# Side-chain replacements in a minibinder against a NUDIX hydrolase

The target is a NUDIX hydrolase from Chloroflexota.

Target sequence: MTVKYTRWLRSYVGHQRILQVRASGFVRNEAGQILLCRRADVMLWDVPGGTINLDESPAQGLVREVREETGLLLRPEKLIGIYSGPDFAWSYPNGDQSQILAIFFAARIVGGELQQAGHENVNVGFFDPNHLPPLLTRTRRMLADAFANRPEAAFDF

Starting binder sequence: SREEERKKLEKLIEIVKQPLNADEIKKLRDAAVEVLDKQLLGPKDMKKLMKLFKAIHKKDQEQ

The two are predicted to dock like this:
Amino acid sequence: MTVKYTRWLRSYVGHQRILQVRASGFVRNEAGQILLCRRADVMLWDVPGGTINLDESPAQGLVREVREETGLLLRPEKLIGIYSGPDFAWSYPNGDQSQILAIFFAARIVGGELQQAGHENVNVGFFDPNHLPPLLTRTRRMLADAFANRPEAAFDF
Amino acid sequence: SREEERKKLEKLIEIVKQPLNADEIKKLRDAAVEVLDKQLLGPKDMKKLMKLFKAIHKKDQEQ
């Protein structure tokens, strides 16, 4: 079992604010419904993905995290955007502080079978884009960029 | 401010303890998301906010 980079870093820096890199996916099924995940500890839906480990690319990290969480095999195809800044701060209940750097890909489902129970206690579902559950403002912004489908990736100034 | 958001959180926690209809649950959830969005709470209050989200979810399922 590999120790996750963030867990290792926290053993040295404790709760101090760190830059935490996450790879996330805009994933749709054939009906055009959006894949969302909800962690049991937060009970709030978000785009699928997770923190990148050492020795992998952001695309590899996205594929690994989604496979572990949902059973689905993704193929990342397009960079939608890179997001960070004060609006990407996150305070964890255990006291950990992070600024998230989110790398957001459009990705296609290329295999696997959707699983509702995984190692991470994650709820998974496909949602009609016109009837999304409550989402954070930053997540809504990222999805808006995904739906716009611009040729250039979005970024923050 | 942090104090304003902490006071909002405490009010939402009291509201979830009462009987709520579907519209009231939706408004409560939206308010809790707004508090989360601002990211002004300290760790103790973030733990309370996560418990609030769980309580709201349970109320919604009871409808």

Every structure and binding outcome here is a prediction from a modelled interface, not a measurement.

## 1. L41E + P43F

With L41E + P43F, the starting binder is predicted to bind the target far less readily. Its loop residue L41 originally grazes target S91, while P43, in helix 3, rests against target G95. The variant has no reliable placement on the target, so contacts cannot explain the loss.

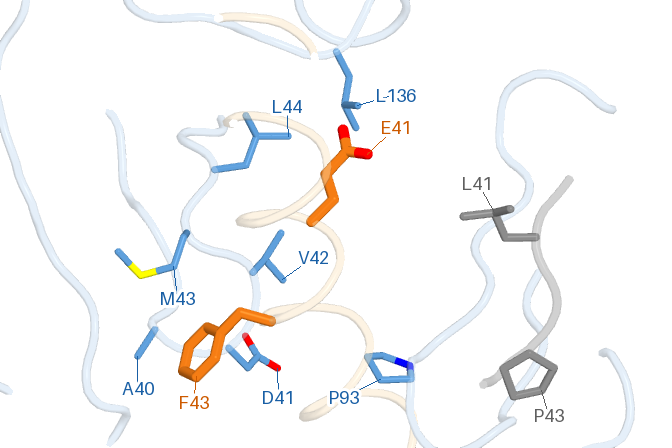
L41E + P43F overlaid on the earlier pose near target V42, M43 and P93, with old side chains gray, new ones orange and target residues blue. The close-ups each come from a single predicted structure, whose polar contacts are dashed; the discussion ignores those that don't recur across predictions.

## 2. V33A + L36F

Relative to the best design so far, still the starting one, V33A + L36F gives a poorer predicted binder. In helix 2, V33 lightly touches target L44, P134 and L135, and L36 lies against target W90 and L136. Shrinking one side chain and enlarging the other may spoil this hydrophobic fit, but the new pose is uncertain.

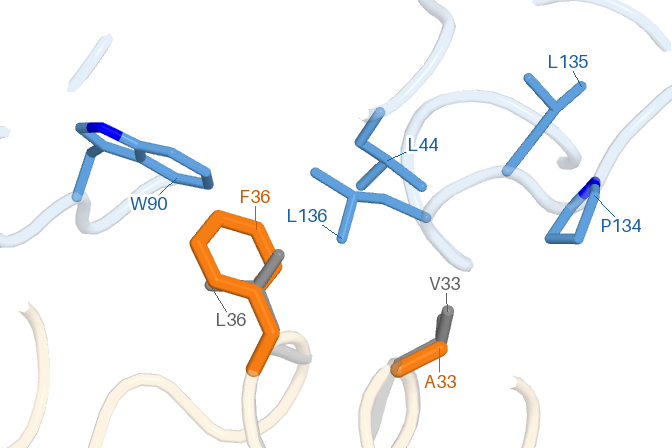
V33A + L36F overlaid on the earlier pose, with target L44, W90 and L136.

## 3. L41N + P43E

L41N + P43E is a predicted loss for binding. Both binder positions, originally beside target S91 and G95, become polar, and no dependable pose emerges. Together with trial 1, this suggests that the leucine, the proline or both help shape the turn into helix 3.

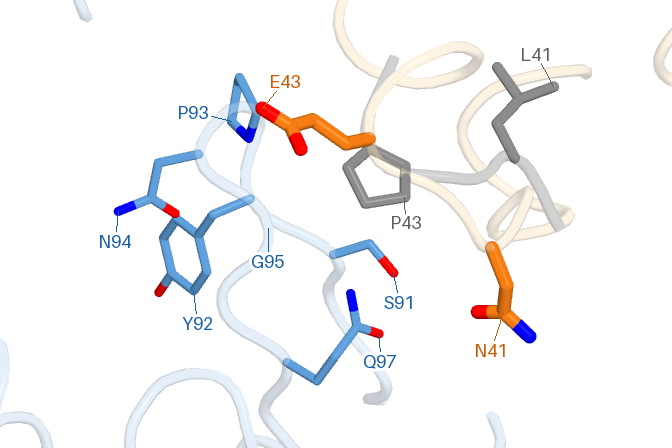
L41N + P43E with target S91, P93 and G95.

## 4. Q39L + M50F

Carrying Q39L + M50F, the binder is expected to bind much less readily. Its Q39 originally contacts target A89 and W90 and hydrogen-bonds to the S91 backbone, while its M50 meets target V42. A leucine side chain cannot make that bond, but without a trustworthy pose or separate replacements, the cause stays open.

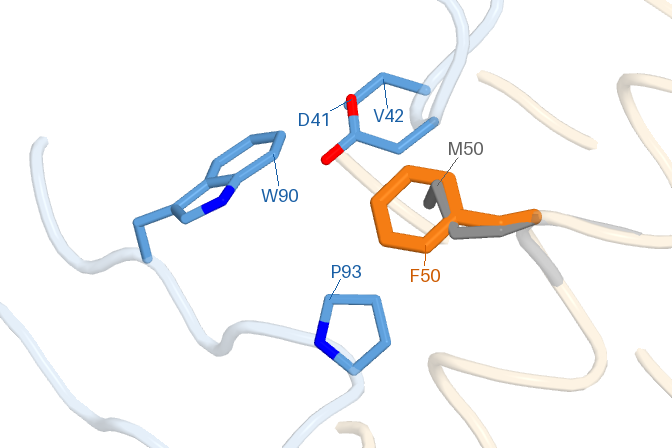
M50F overlaid on the earlier pose, with target D41, V42, W90 and P93.

## 5. V33L + D37L

Compared with the best design so far, V33L + D37L makes a far poorer predicted binder. Binder V33 only skims the target, but D37 sits against target L136 and T137, hydrogen-bonding to both the side chain and backbone of T137. Leucine lacks the oxygens for those bonds, a plausible cost, though the variant cannot be placed with confidence.

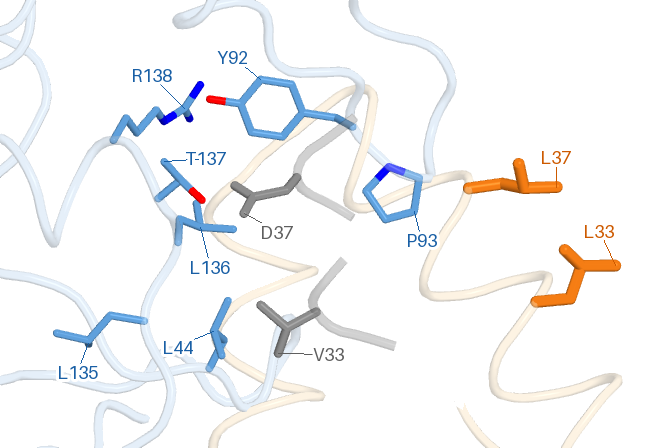
V33L + D37L overlaid on the earlier pose, with target L44, L136 and T137.

## 6. D23E + M50R

D23E + M50R is a large predicted gain for binding. Where binder M50 touches target V42, R50 lies against target D41 and P93 and hydrogen-bonds to the backbones of S91 and Y92. Arginine's long chain ends in several hydrogen-bond donors, which suit backbone carbonyls, and its positive charge may suit the nearby aspartate.

Binder V33 and F53 also gain contact with target L44, while binder L36 and D37 leave target L136, and D37 loses its bond to the target T137 backbone. Binder position 23 makes no lasting contact before or after, so R50 is the likelier contributor, although it is not tested alone. Both replacements are carried forward.

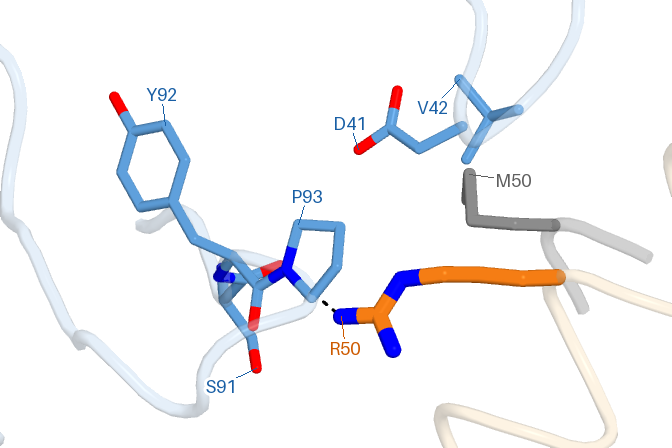
M50R with target D41, V42, S91, Y92 and P93.

## 7. L40A + F53L

With L40A + F53L, the binder is predicted to bind more readily. Its F53 contacts target V42 and L44, whereas L53 keeps only V42, and neighbouring binder K54 settles against target M43. Binder loop position 40 has no steady target contact in either form. Smaller side chains may let helix 3 seat better, but their effects cannot be separated. Both join D23E + M50R in the best design so far.

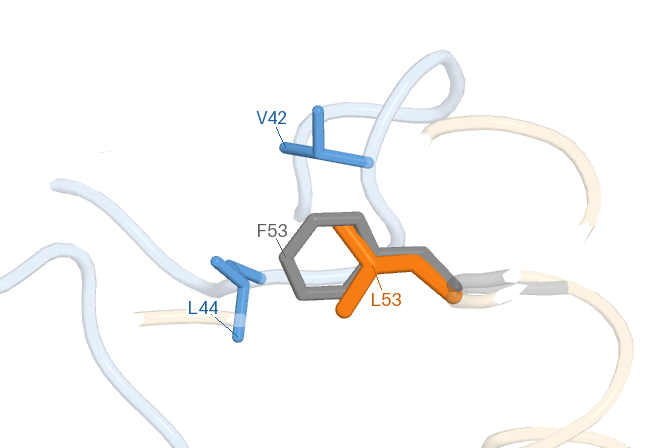
F53L with target V42 and L44.

## 8. R50A + L53M

Against this new best design so far, R50A + L53M yields a poorer predicted binder. M53 preserves the contact with target V42. A50 still touches target P93 but loses D41 and the bonds to S91 and Y92, which may account for the drop. The binder also shifts, recovering contacts with target L136 and the T137 backbone while its H57 loses a hydrogen bond to target R38.

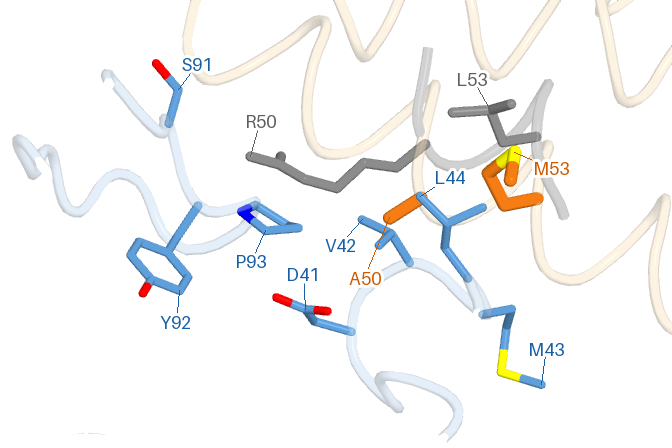
R50A + L53M with target D41, V42, S91, Y92 and P93.

## 9. L36V + R50Q

L36V + R50Q is a large loss for predicted binding. In a shifted pose, binder V36 keeps target W90 but trades V42 for L44 and L136. Binder Q50 stays against target D41 and P93, yet bonds to the backbone of D41 instead of S91 and Y92. The shorter, neutral glutamine seems a poor substitute, though valine may share the cost.

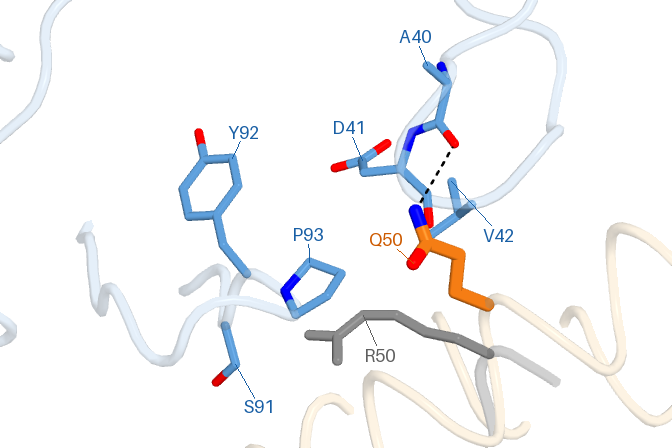
R50Q with target D41, S91, Y92 and P93.

## 10. Q39M + R50K

Given Q39M + R50K, the binder is expected to bind far less readily. Its M39 touches target A89, W90 and S91 without glutamine's hydrogen bond. Its K50 retains the positive charge and the contacts with target D41 and P93, but neither backbone bond. Charge and packing apparently do not make up for the bonds lost at these two positions.

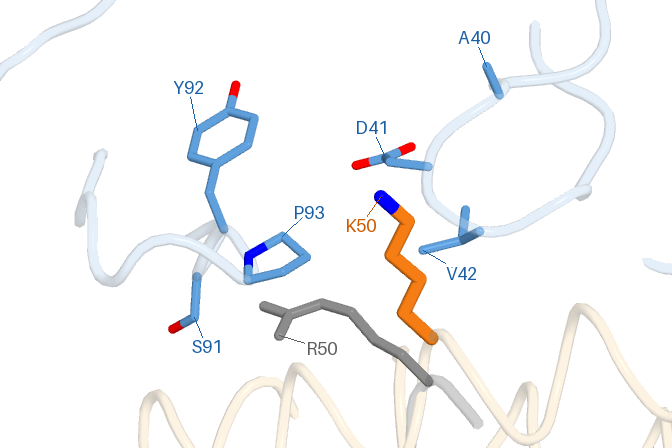
R50K with target D41, S91, Y92 and P93.

## 11. L53A + H57E

Relative to the best design so far, L53A + H57E makes a much poorer predicted binder. A53 hardly reaches target V42, where leucine rests firmly. Binder H57 hydrogen-bonds to target R38 and touches M43, whereas E57 forms a salt bridge with R38 and gives up M43. The pose moves, binder R50 loses both backbone bonds, and binder K54 leaves target M43. These losses seem to outweigh the new charge pair.

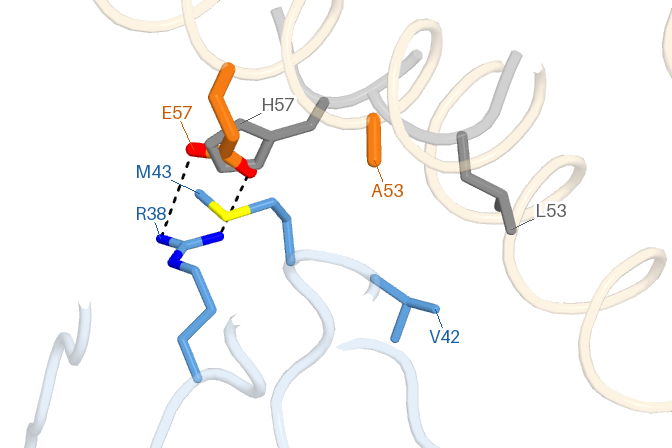
L53A + H57E with target R38, V42 and M43.

## 12. R50Y + Q61E

R50Y + Q61E is a large computed loss for binding. Binder Y50 leans on target V42 and P93, without arginine's D41 contact or backbone bonds. Binder position 61 has no steady target contact either way, making the tyrosine the likelier cause.

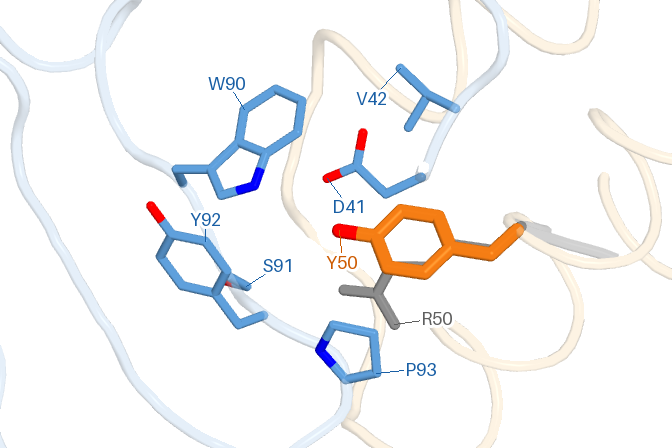
R50Y with target D41, V42, S91, Y92 and P93.

## 13. L36M + R50W

With L36M + R50W, the binder is predicted to bind much less readily. M36 keeps target W90 but loses V42. Binder W50 spreads across target R39, V42, W90, Y92 and P93, retaining the backbone bond to S91 but not Y92. The binder shifts, separating its K54 from target M43 and breaking the bond between its H57 and target R38. Broad contact at one position may come at its neighbours' expense.

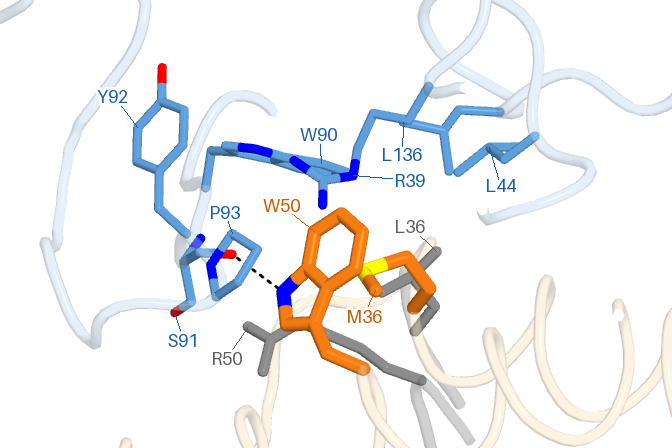
L36M + R50W with target R39, W90, S91, Y92 and P93.

## 14. Q39M + D60E

Compared with the best design so far, Q39M + D60E gives a far poorer predicted binder. Binder position 60 goes from no steady contact to brushing target P134. Binder M39 again touches target A89, W90 and S91 without a hydrogen bond, and binder R50 loses its bond to target Y92. Every variant lacking Q39 fares much worse, suggesting that its amide matters, though each carries a second replacement.

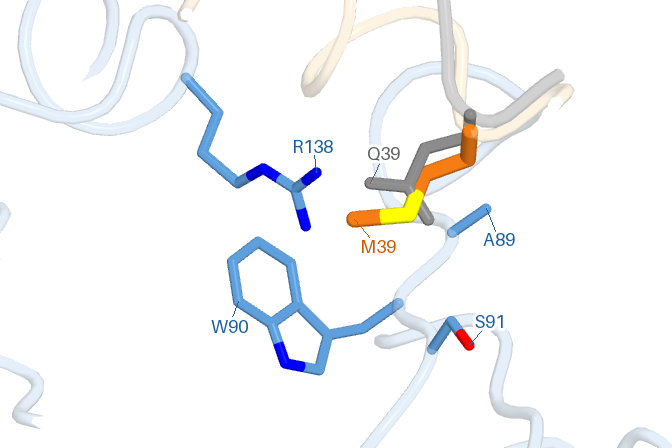
Q39M with target A89, W90 and S91.

## 15. K54A + Q61K

K54A + Q61K is a large predicted loss for binding. Binder K54 lies along target D41 and M43, while A54 only grazes M43, and binder H57 loses its bond to target R38. Binder position 61 still makes no lasting contact. Lysine may fit at 54 by offering a hydrocarbon stem to the methionine and a positive charge near the aspartate.

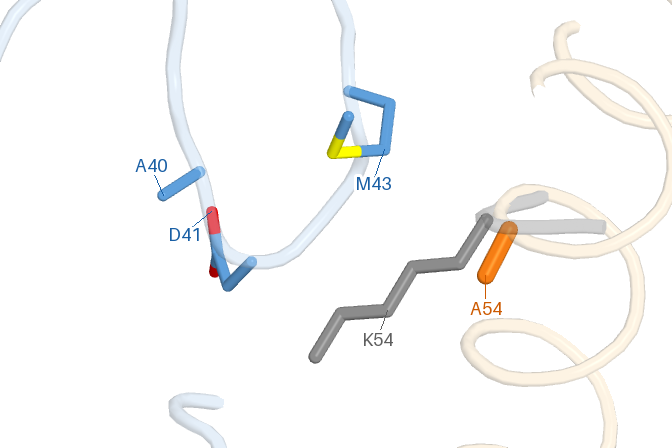
K54A with target A40, D41 and M43.

## 16. R29I + R50S

Bearing R29I + R50S, the binder is expected to bind less readily. I29 maintains the contact with target P134. S50 touches target P93 and bonds to the backbone of D41 instead of S91 and Y92. As in trial 8, contacts with target L136 and the T137 backbone return, apparently without compensating for arginine's bonds.

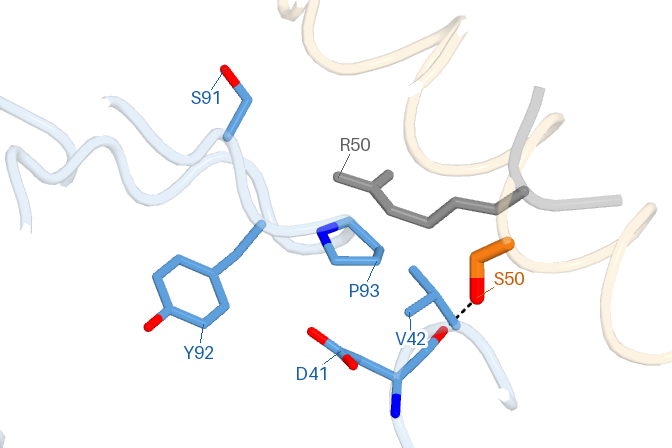
R50S with target D41, S91, Y92 and P93.

## 17. R50Y + H57F

Relative to the best design so far, R50Y + H57F makes a far poorer modelled binder. This time Y50 contacts target Y92 and P93 and keeps only the S91 backbone bond. Binder F57 touches target R38 and M43 but cannot hydrogen-bond as histidine does. Binder L36 and K54 also lose target V42 and M43, respectively, and added contacts at binder D37 and Q39 seem insufficient to offset these losses.

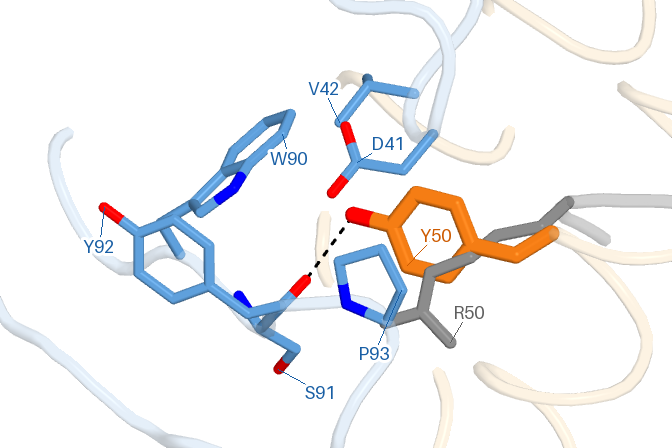
R50Y with target D41, S91, Y92 and P93.

## 18. R29V + D37T

R29V + D37T is a large loss for predicted binding. Beforehand, binder R29 rests on target P134 and binder D37 hydrogen-bonds to target T137. Valine and threonine are both β-branched and may destabilize helix 2, but the new pose is too uncertain to show which contacts survive.

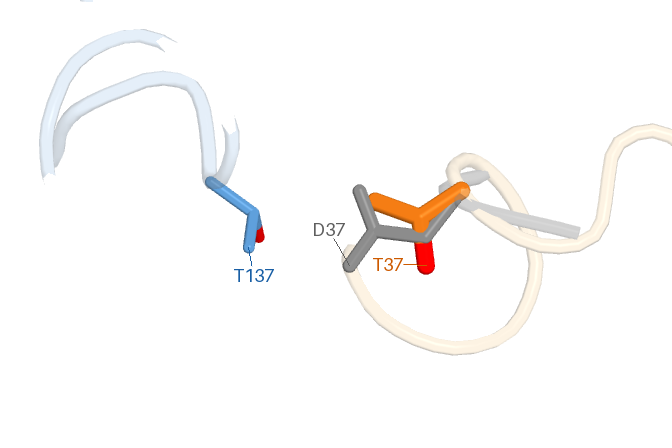
D37T overlaid on the earlier pose, with target T137.

## The final design and what the target wants

The overall best design comes from trial 7 and carries D23E + L40A + M50R + F53L. It is predicted to bind far better than the start, with a confidently modelled interface.

Final binder sequence: SREEERKKLEKLIEIVKQPLNAEEIKKLRDAAVEVLDKQALGPKDMKKLRKLLKAIHKKDQEQ

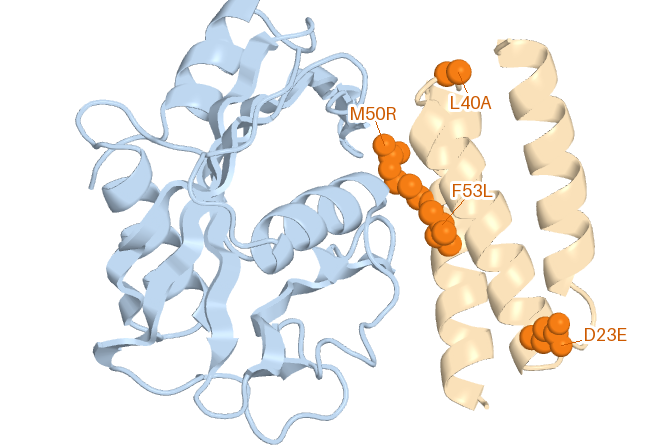
The final complex, with the target pale blue, the binder pale orange and side chains that differ from the start as orange spheres.

Because replacements come in pairs, preferences at single positions are inferences. Above all, the predictions favor hydrogen bonds to the target backbone at S91 and Y92. Arginine at binder position 50 reaches both, and glutamine at 39 adds another bond to S91.

Along binder helix 3, they favor leucine at 53 against target V42, lysine at 54 along target D41 and M43, and histidine at 57 bonding to target R38. In helix 2, they favor keeping aspartate at 37 for target T137, leucine at 36 for target V42 and W90, and valine at 33 for target L44. Binder R29 covers target P134, although isoleucine also makes that contact.

The predictions argue against replacing binder R50, even with lysine or a large aromatic, against trimming positions 53 or 54 to alanine, and against changing binder L41 and P43 together. More generally, they disfavor giving up the hydrogen bonds at binder positions 37, 39, 50 and 57 for extra nonpolar contact.